User: The target is the bacterial large ribosomal subunit protein uL29: MKPSKIRDQSVQELENERTRLEEQIFKLRFQNAVGQLDNPLKIRTVRRDLARVRTIMNEKLRAQASAPATEG

The starting nanobody, numbered sequentially along its chain, is: QVQLVESGGGLVQAGGSLRLSCAASGFTSKFYSMHWYRQAPGKEREWVAAIMSTDDETHYADSVKGRFTISRDNAKNTVYLQMNSLKPEDTAVYYCNVALYIGDGSFRDYWGQGTQVTVSS

Predicted starting complex, target first:
């Protein structure tokens, strides 16, 4: 997923995506450990996407913390 | 701290059965898999069986399929290895391993101390 598309998402949408990617990484790691993963490079791709989502989510949360706290 | 305690090893005659247990504690993540490995003297450690925490999906090495069954007790974080139709070739130290998801795409492996299984002919 392109970084610009990630930045268009809300914090809640990014949280949902983070959870999905974490579950995917877990399942890929398990498949690899039992010899059933056809494409080991997929793990690296998903880790990269998770890192991007996490970074952008943290940027948005920091920006929210710097604004007046009028909405939860 | 993660702790793994194996039990159930011993001496058994060929054709016999044993059930190994591995009690896991010290973690709260729902994303982990439990594995059994074994190591015979002078050989490399060999993967035997695995079970996934989220749906209890199981996998086995070809050498043990049809004879060994891995299962899990969710309430106790305990994994079992039922070993039937044992052969002298199954003689080894059996190790419990947990592959634990620790966040941010990273995993950590924890190992028990091992339990000896000896199968006499």
């Amino acid at each position: 997923m392109k970084p610009s598309k990630i930045r268009d998402q809300s914090v809640q949408e990014l949280e949902n995506e983070r959870t999905r990617l974490e579950e995917q990484i877990f399942k890929l790691r398990f498949q690899n450990a039992v010899g059933q993963l056809d494409n080991p490079l997929k793990i690296r791709t998903v880790r990269r996407d998770l890192a991007r989502v996490r970074t952008i989510m943290n940027e948005k949360l920091r920006a929210q913390a710097s604004a007046p706290a009028t909405e939860g | 701290q993660v702790q793994l305690v194996e039990s159930g090893g011993g001496l058994v005659q060929a054709g016999g059965s044993l059930r190994l247990s591995c009690a896991a504690s010290g973690f709260t993540s729902k994303f982990y898999s439990m594995h059994w490995y074994r190591q015979a003297p002078g050989k490399e450690r060999e993967w035997v069986a695995a079970i996934m925490s989220t749906d209890d999906e199981t996998h086995y090495a070809d050498s043990v399929k049809g004879r060994f069954t891995i299962s899990r007790d969710n309430a106790k974080n305990t994994v079992y290895l039922q070993m039937n139709s044992l052969k002298p070739e199954d003689t080894a130290v059996y190790y419990c391993n947990v592959a634990l998801y620790i966040g941010d795409g990273s995993f950590r492996d924890y190992w028990g101390q091992g339990t000896q299984v000896t199968v006499s002919s």

Expert: All structures and binding effects here come from computation and would need to be confirmed by experiment.

User: What does Y101W do in the binder's CDR3?

Expert: Y101 has no contacts to name, because the starting design has no dependable pose on the target. The mutation is predicted to diminish binding. The larger ring leaves the pose unsettled, so the cause is unclear.

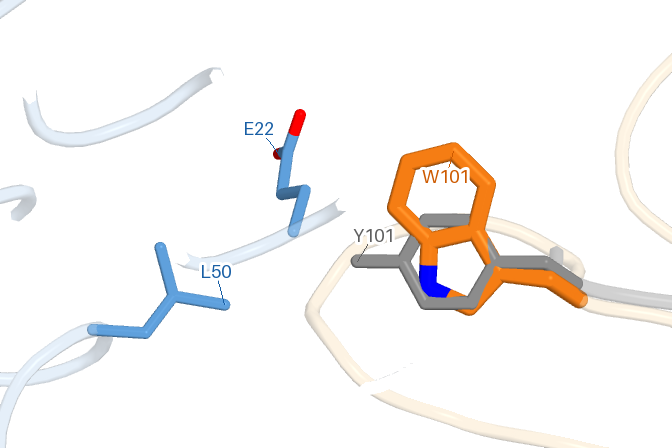
Y101W beside target E22 and L50, with the old side chain gray, the new one orange and target residues blue. The close-ups each come from a single predicted structure, whose polar contacts are dashed; only those that persist from model to model count as bonds in the text.

User: How about S29Y+S106D, in CDR1 and CDR3?

Expert: Neither serine has a known partner. This variant ranks lower than the starting design. It adds an aromatic ring and a negative charge together, and without a reliable pose neither can be singled out.

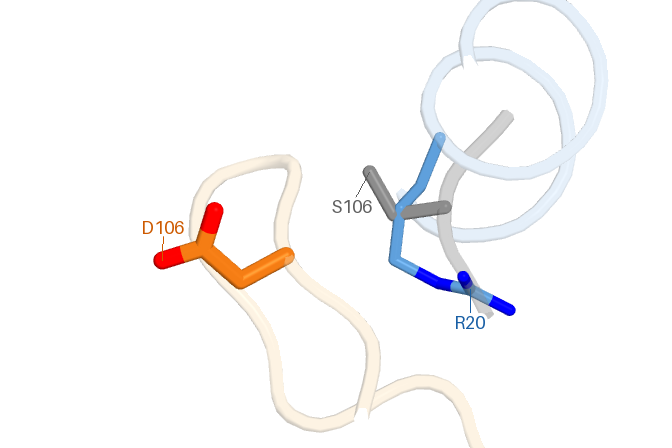
S106D near target R20, with the old binder laid onto the new pose.

User: And M52I in CDR2?

Expert: M52's contacts are also undefined. Predicted binding is essentially unchanged. Trading a flexible hydrophobic side chain for a branched one leaves the binder's placement uncertain.

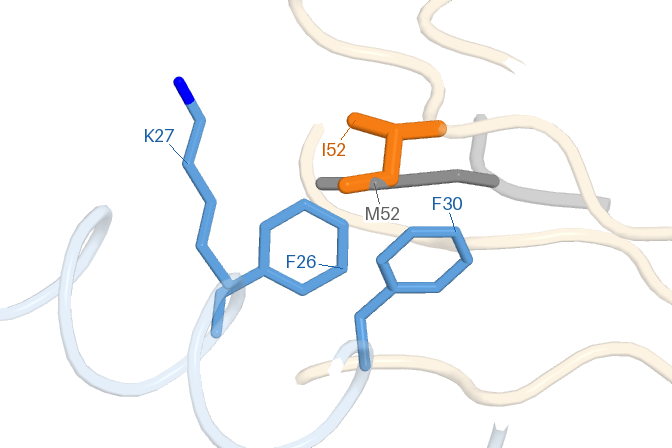
M52I with target F26, K27 and F30.

User: What about H59Y, also in CDR2?

Expert: H59 cannot yet be paired with any target residue. The variant is expected to be a weaker binder, and it offers no trustworthy contacts to explain why.

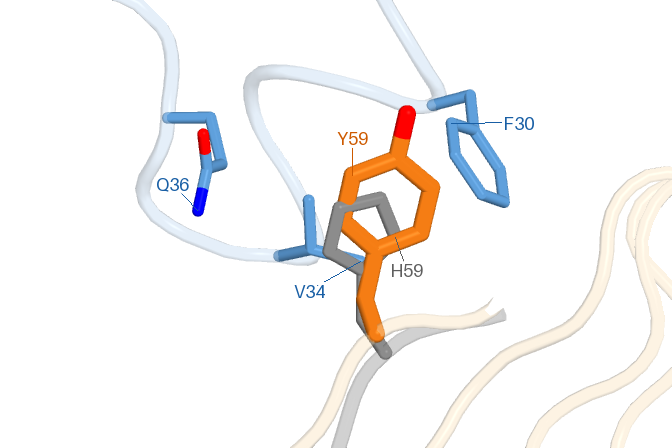
H59Y with target F30, V34 and Q36.

User: What happens with T54P in the same loop?

Expert: The binder's T54 has no established contact, and the variant ranks about level with the starting design. Proline restricts the backbone, but the pose remains unresolved.

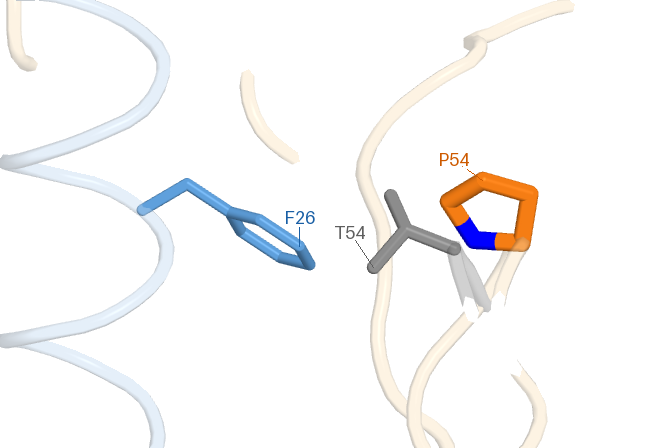
T54P next to target F26.

User: How does Y101L+G105F+D109A fare?

Expert: All three sit in CDR3, with no assigned partners. Predicted affinity is lower. The loop becomes more hydrophobic without finding a definite site, so the starting design remains the working design.

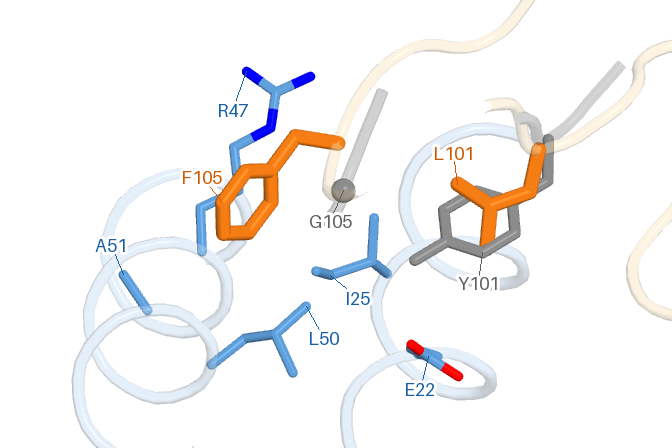
G105F and Y101L with target E22, I25, R47, L50 and A51.

User: And S53P+D104H+F107H?

Expert: These change one CDR2 and two CDR3 residues whose contacts are unknown. Predicted binding is reduced. The pose is still uncertain, and the loss cannot be traced to any one mutation.

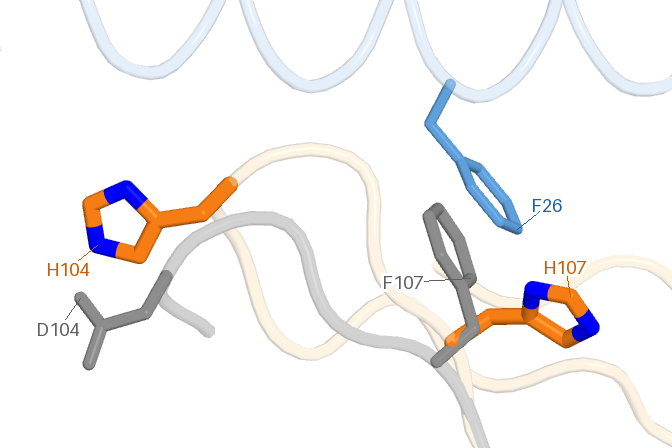
F107H and D104H with target F26, the old binder laid onto the new pose.

User: What does A99D do in CDR3?

Expert: A99 has no identifiable contact. The mutation is predicted to boost binding, and the variant becomes the working design. The binder now has a credible pose, in which D99 lies against target R29 and forms a salt bridge with it. Pairing a carboxylate with this positively charged helix residue probably helps fix the binder in place.

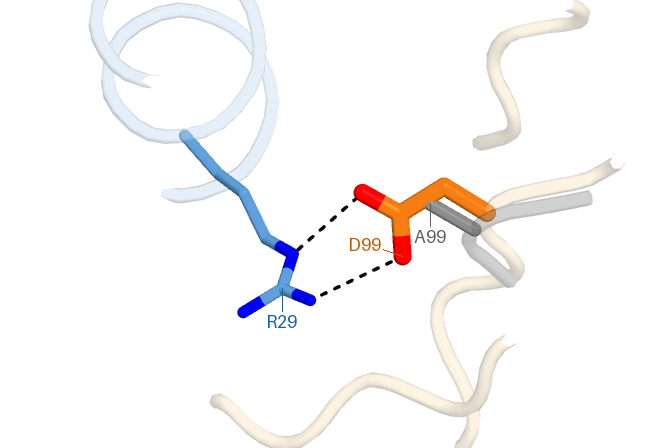
A99D with target R29.

User: From there, what about F31R+S33P+D99A?

Expert: In CDR1, F31 rests against target E22, E23 and F26, and S33 against target F30, while D99 holds the bridge to target R29. Predicted affinity is far lower. The pose is no longer dependable. Undoing A99D is a plausible cause, though a new charge and a proline in CDR1 could add to the loss.

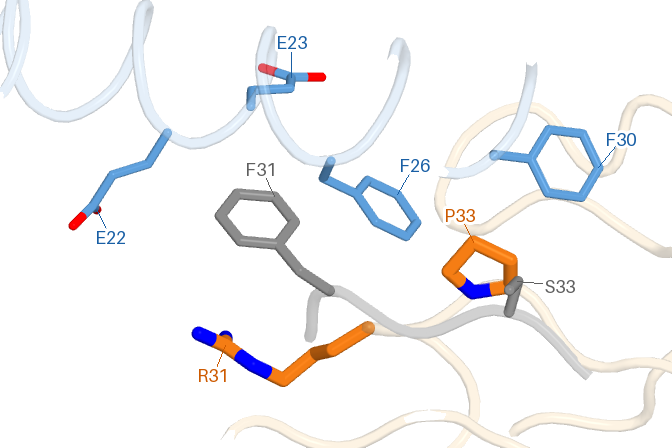
F31R and S33P with target E22, E23, F26 and F30, the variant laid onto the earlier design's pose.

User: What if F31L is the only mutation?

Expert: It replaces the ring lying on target E22, E23 and F26. Predicted binding is about the same, so the working design keeps F31. Leucine reaches the same three residues, suggesting that this spot does not require an aromatic ring. Binder E57 also gains a salt bridge to target K27, with no evident net benefit.

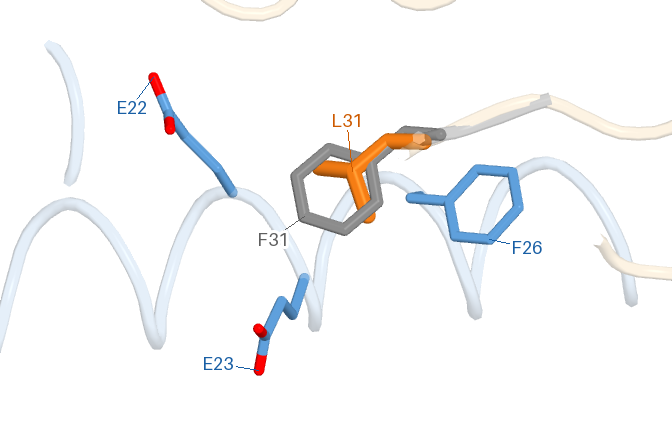
F31L with target E22, E23 and F26.

User: How about T54N+G105M?

Expert: Binder T54 touches target F26, and the backbone of binder G105 hydrogen-bonds to target R47. The variant is expected to be a weaker binder. Its pose becomes uncertain. Methionine may crowd a spot where glycine lets the backbone approach closely, but T54N could also be responsible.

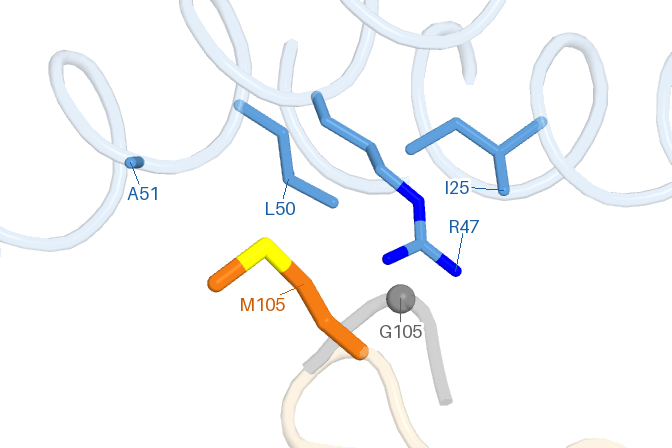
G105M with target I25, R47, L50 and A51.

User: And F31G+F107W?

Expert: F31 covers target E22, E23 and F26, while F107 in CDR3 nestles against target I25, F26 and R29. This variant ranks far lower. No reliable pose remains. Glycine removes one packing surface and tryptophan may be too large for the other, though their effects cannot be separated.

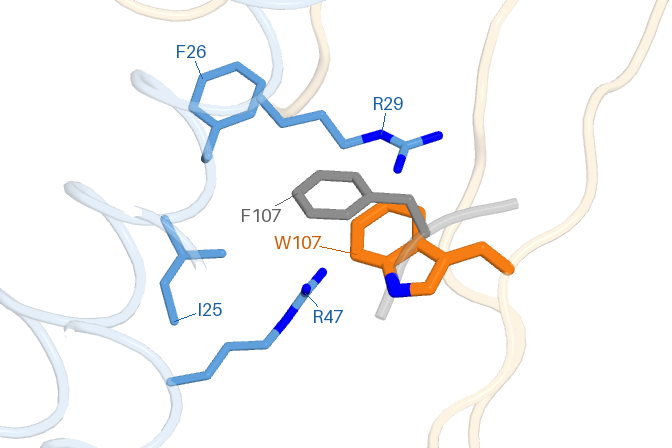
F107W with target I25, F26, R29 and R47, the variant laid onto the earlier design's pose.

User: What comes of Y101S+D104W?

Expert: Y101 packs against and hydrogen-bonds to target E22, and D104 forms a salt bridge with target R54. Predicted affinity is higher, making this the working design. S101 has no lasting contact, but W104 spreads over target R18, L50, R54 and M57, and its backbone hydrogen-bonds to target E22. A broad ring suits these hydrophobic side chains and long arginine stems, which may outweigh the lost contacts, although neither mutation is tested alone.

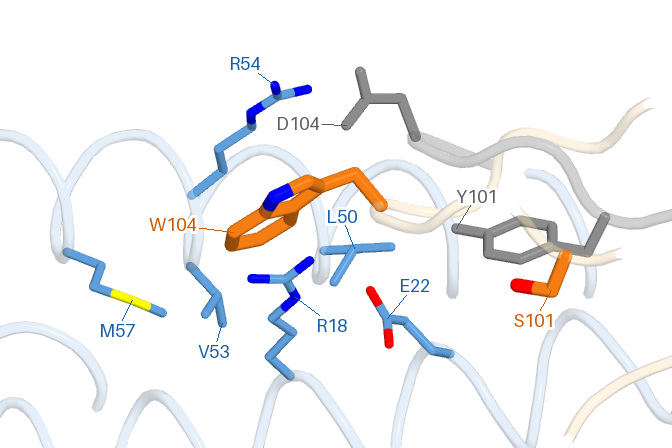
D104W and Y101S with target R18, E22, L50, V53, R54 and M57.

User: What does F31Y do on that background?

Expert: F31 still lies on target E22, E23 and F26. Predicted binding is little changed, and the mutation is not kept. Tyrosine hydrogen-bonds to target E23 and packs on E23 and F26, but no longer on E22. As with leucine, the position seems to accept another sizeable side chain.

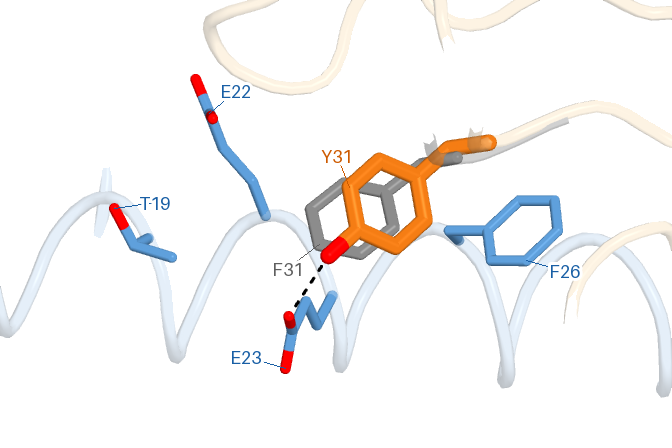
F31Y with target T19, E22, E23 and F26.

User: How does S33I+M52D+S101Y compare?

Expert: Binder S33 touches target F30, M52 sits on target F26 and F30, and S101 has no stable partner. The variant is expected to be a stronger binder and takes over as the working design. I33 reaches target F26, R29 and F30. D52 keeps methionine's packing partners and bridges to target K27, as binder D55 and E57 now do, and Y101 regains its contacts with target E22.

Some contacts disappear: binder F31 leaves target E22, binder A50 leaves target F30, and binder H59 loses a hydrogen bond to target Q36. Fuller hydrophobic packing, charge pairing and the restored tyrosine could each contribute to the gain.

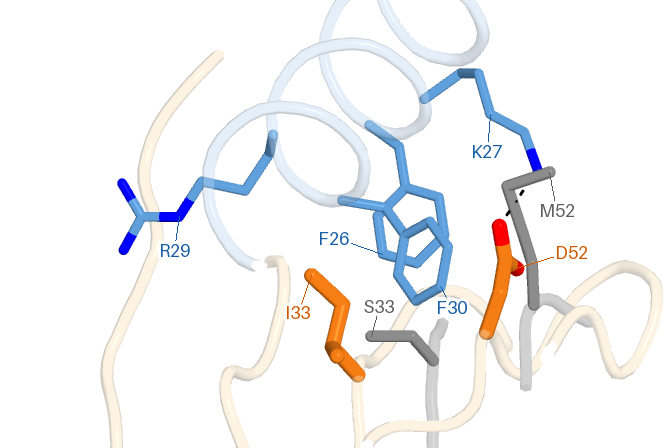
M52D and S33I with target F26, K27, R29 and F30.

User: What about Y32D+Y101G+W104M?

Expert: Y32 in CDR1 only grazes target F26. Y101 engages target E22, and W104 covers target R18, L50 and R54, with its backbone bonded to E22. Predicted binding is sharply reduced. The binder has no convincing pose, perhaps because two well-engaged CDR3 rings vanish together, though the added charge at 32 may matter too.

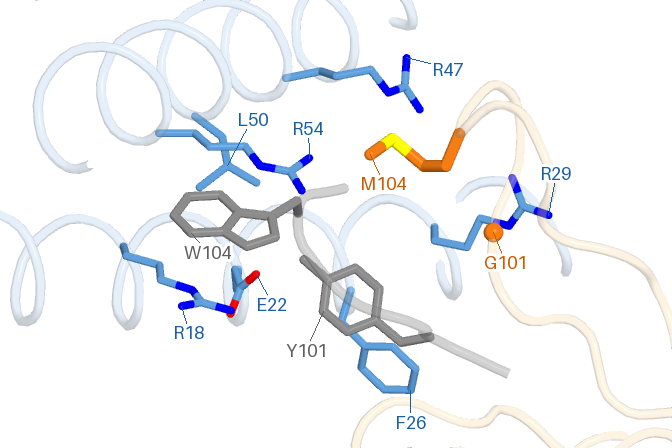
W104M and Y101G with target R18, E22, F26, R29, R47, L50 and R54, the variant laid onto the earlier design's pose.

User: And F107L by itself?

Expert: F107 packs against target I25, F26 and R29. The mutation is predicted to diminish binding greatly. Leucine keeps only the R29 contact. Binder D99 also loses its bridge to target R29, I33 loses contact with that arginine, and D52 comes away from target F26. The phenyl ring therefore seems both to fill a hydrophobic patch and to support the contacts around it.

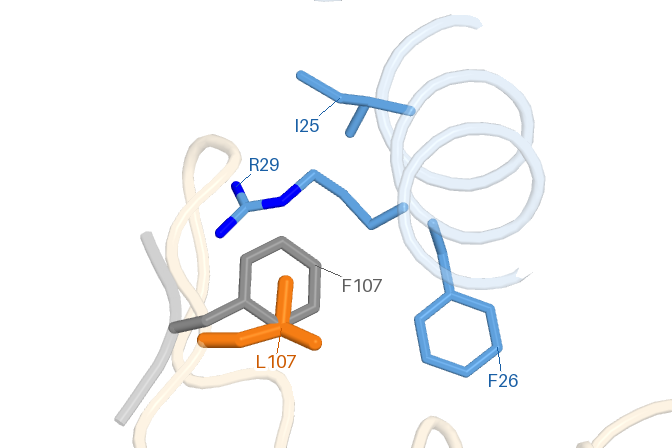
F107L with target I25, F26 and R29.

User: What is the effect of G105S?

Expert: G105 only brushes target E22, I25, R47 and L50. Predicted affinity is lower. Serine packs on target I25 and R47, and binder T54 gains a hydrogen bond to target K27 while binder E57 loses its bridge there. These contacts do not clearly explain the drop. The loop may need glycine's small size or flexibility, which would also fit the earlier variants with phenylalanine or methionine here.

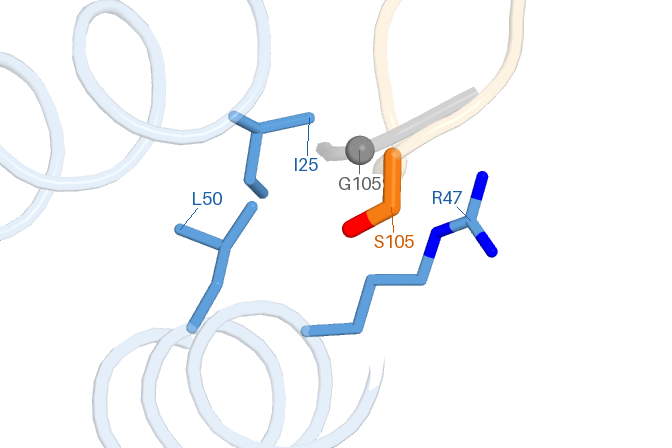
G105S with target I25, R47 and L50.

User: And Y32F+D52P?

Expert: Y32 skims target F26, while D52 packs on target F26 and F30 and bridges to K27. Predicted binding is roughly unchanged, so the working design stays. F32 makes the same light contact, and P52 keeps the packing on both rings. The bridges from binder positions 52, 55 and 57 to target K27 all disappear, suggesting that they add little or that the new residues compensate.

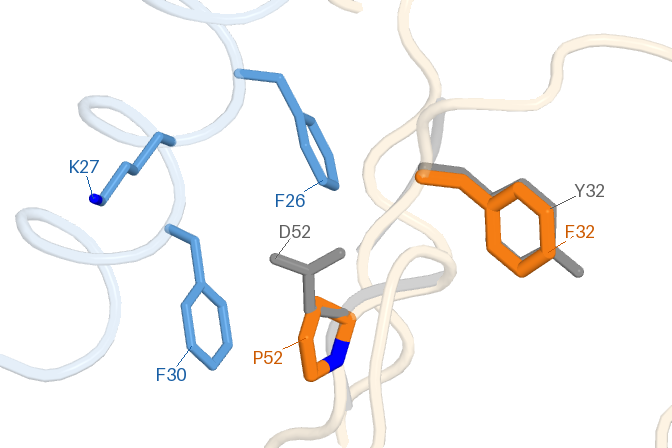
D52P and Y32F with target F26, K27 and F30.

User: Which design ranks highest overall?

Expert: The one carrying S33I+M52D+A99D+D104W, with Y101 restored. It ranks far above the start and has a confidently predicted interface.

Its sequence is: QVQLVESGGGLVQAGGSLRLSCAASGFTSKFYIMHWYRQAPGKEREWVAAIDSTDDETHYADSVKGRFTISRDNAKNTVYLQMNSLKPEDTAVYYCNVDLYIGWGSFRDYWGQGTQVTVSS

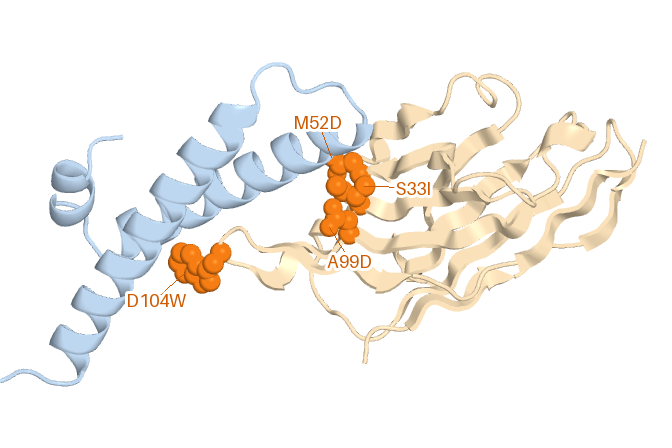
The whole final complex, with the target pale blue, the binder pale orange and the side chains that differ from the start as orange spheres.

User: What does this target want from a binder?

Expert: The predictions favor covering the helical face around target I25, F26, R29 and F30. Single mutations give the clearest evidence, supporting aspartate at binder position 99 to pair with target R29, and phenylalanine at 107 to pack beside it. Combined mutations support tryptophan at 104 against target R18, L50 and R54, isoleucine at 33 against target F26, R29 and F30, and, less firmly, tyrosine at 101 against target E22.

Binder position 31 tolerates phenylalanine, leucine or tyrosine. At 52, different side chains preserve packing on target F26 and F30, and the nearby salt bridges to target K27 appear dispensable. Binder H59 and framework W47 extend the interface to target V34.

The predictions argue against shrinking F107 to leucine, replacing G105 with even a small side chain, or making combined changes that remove D99 or strip both Y101 and W104 from CDR3.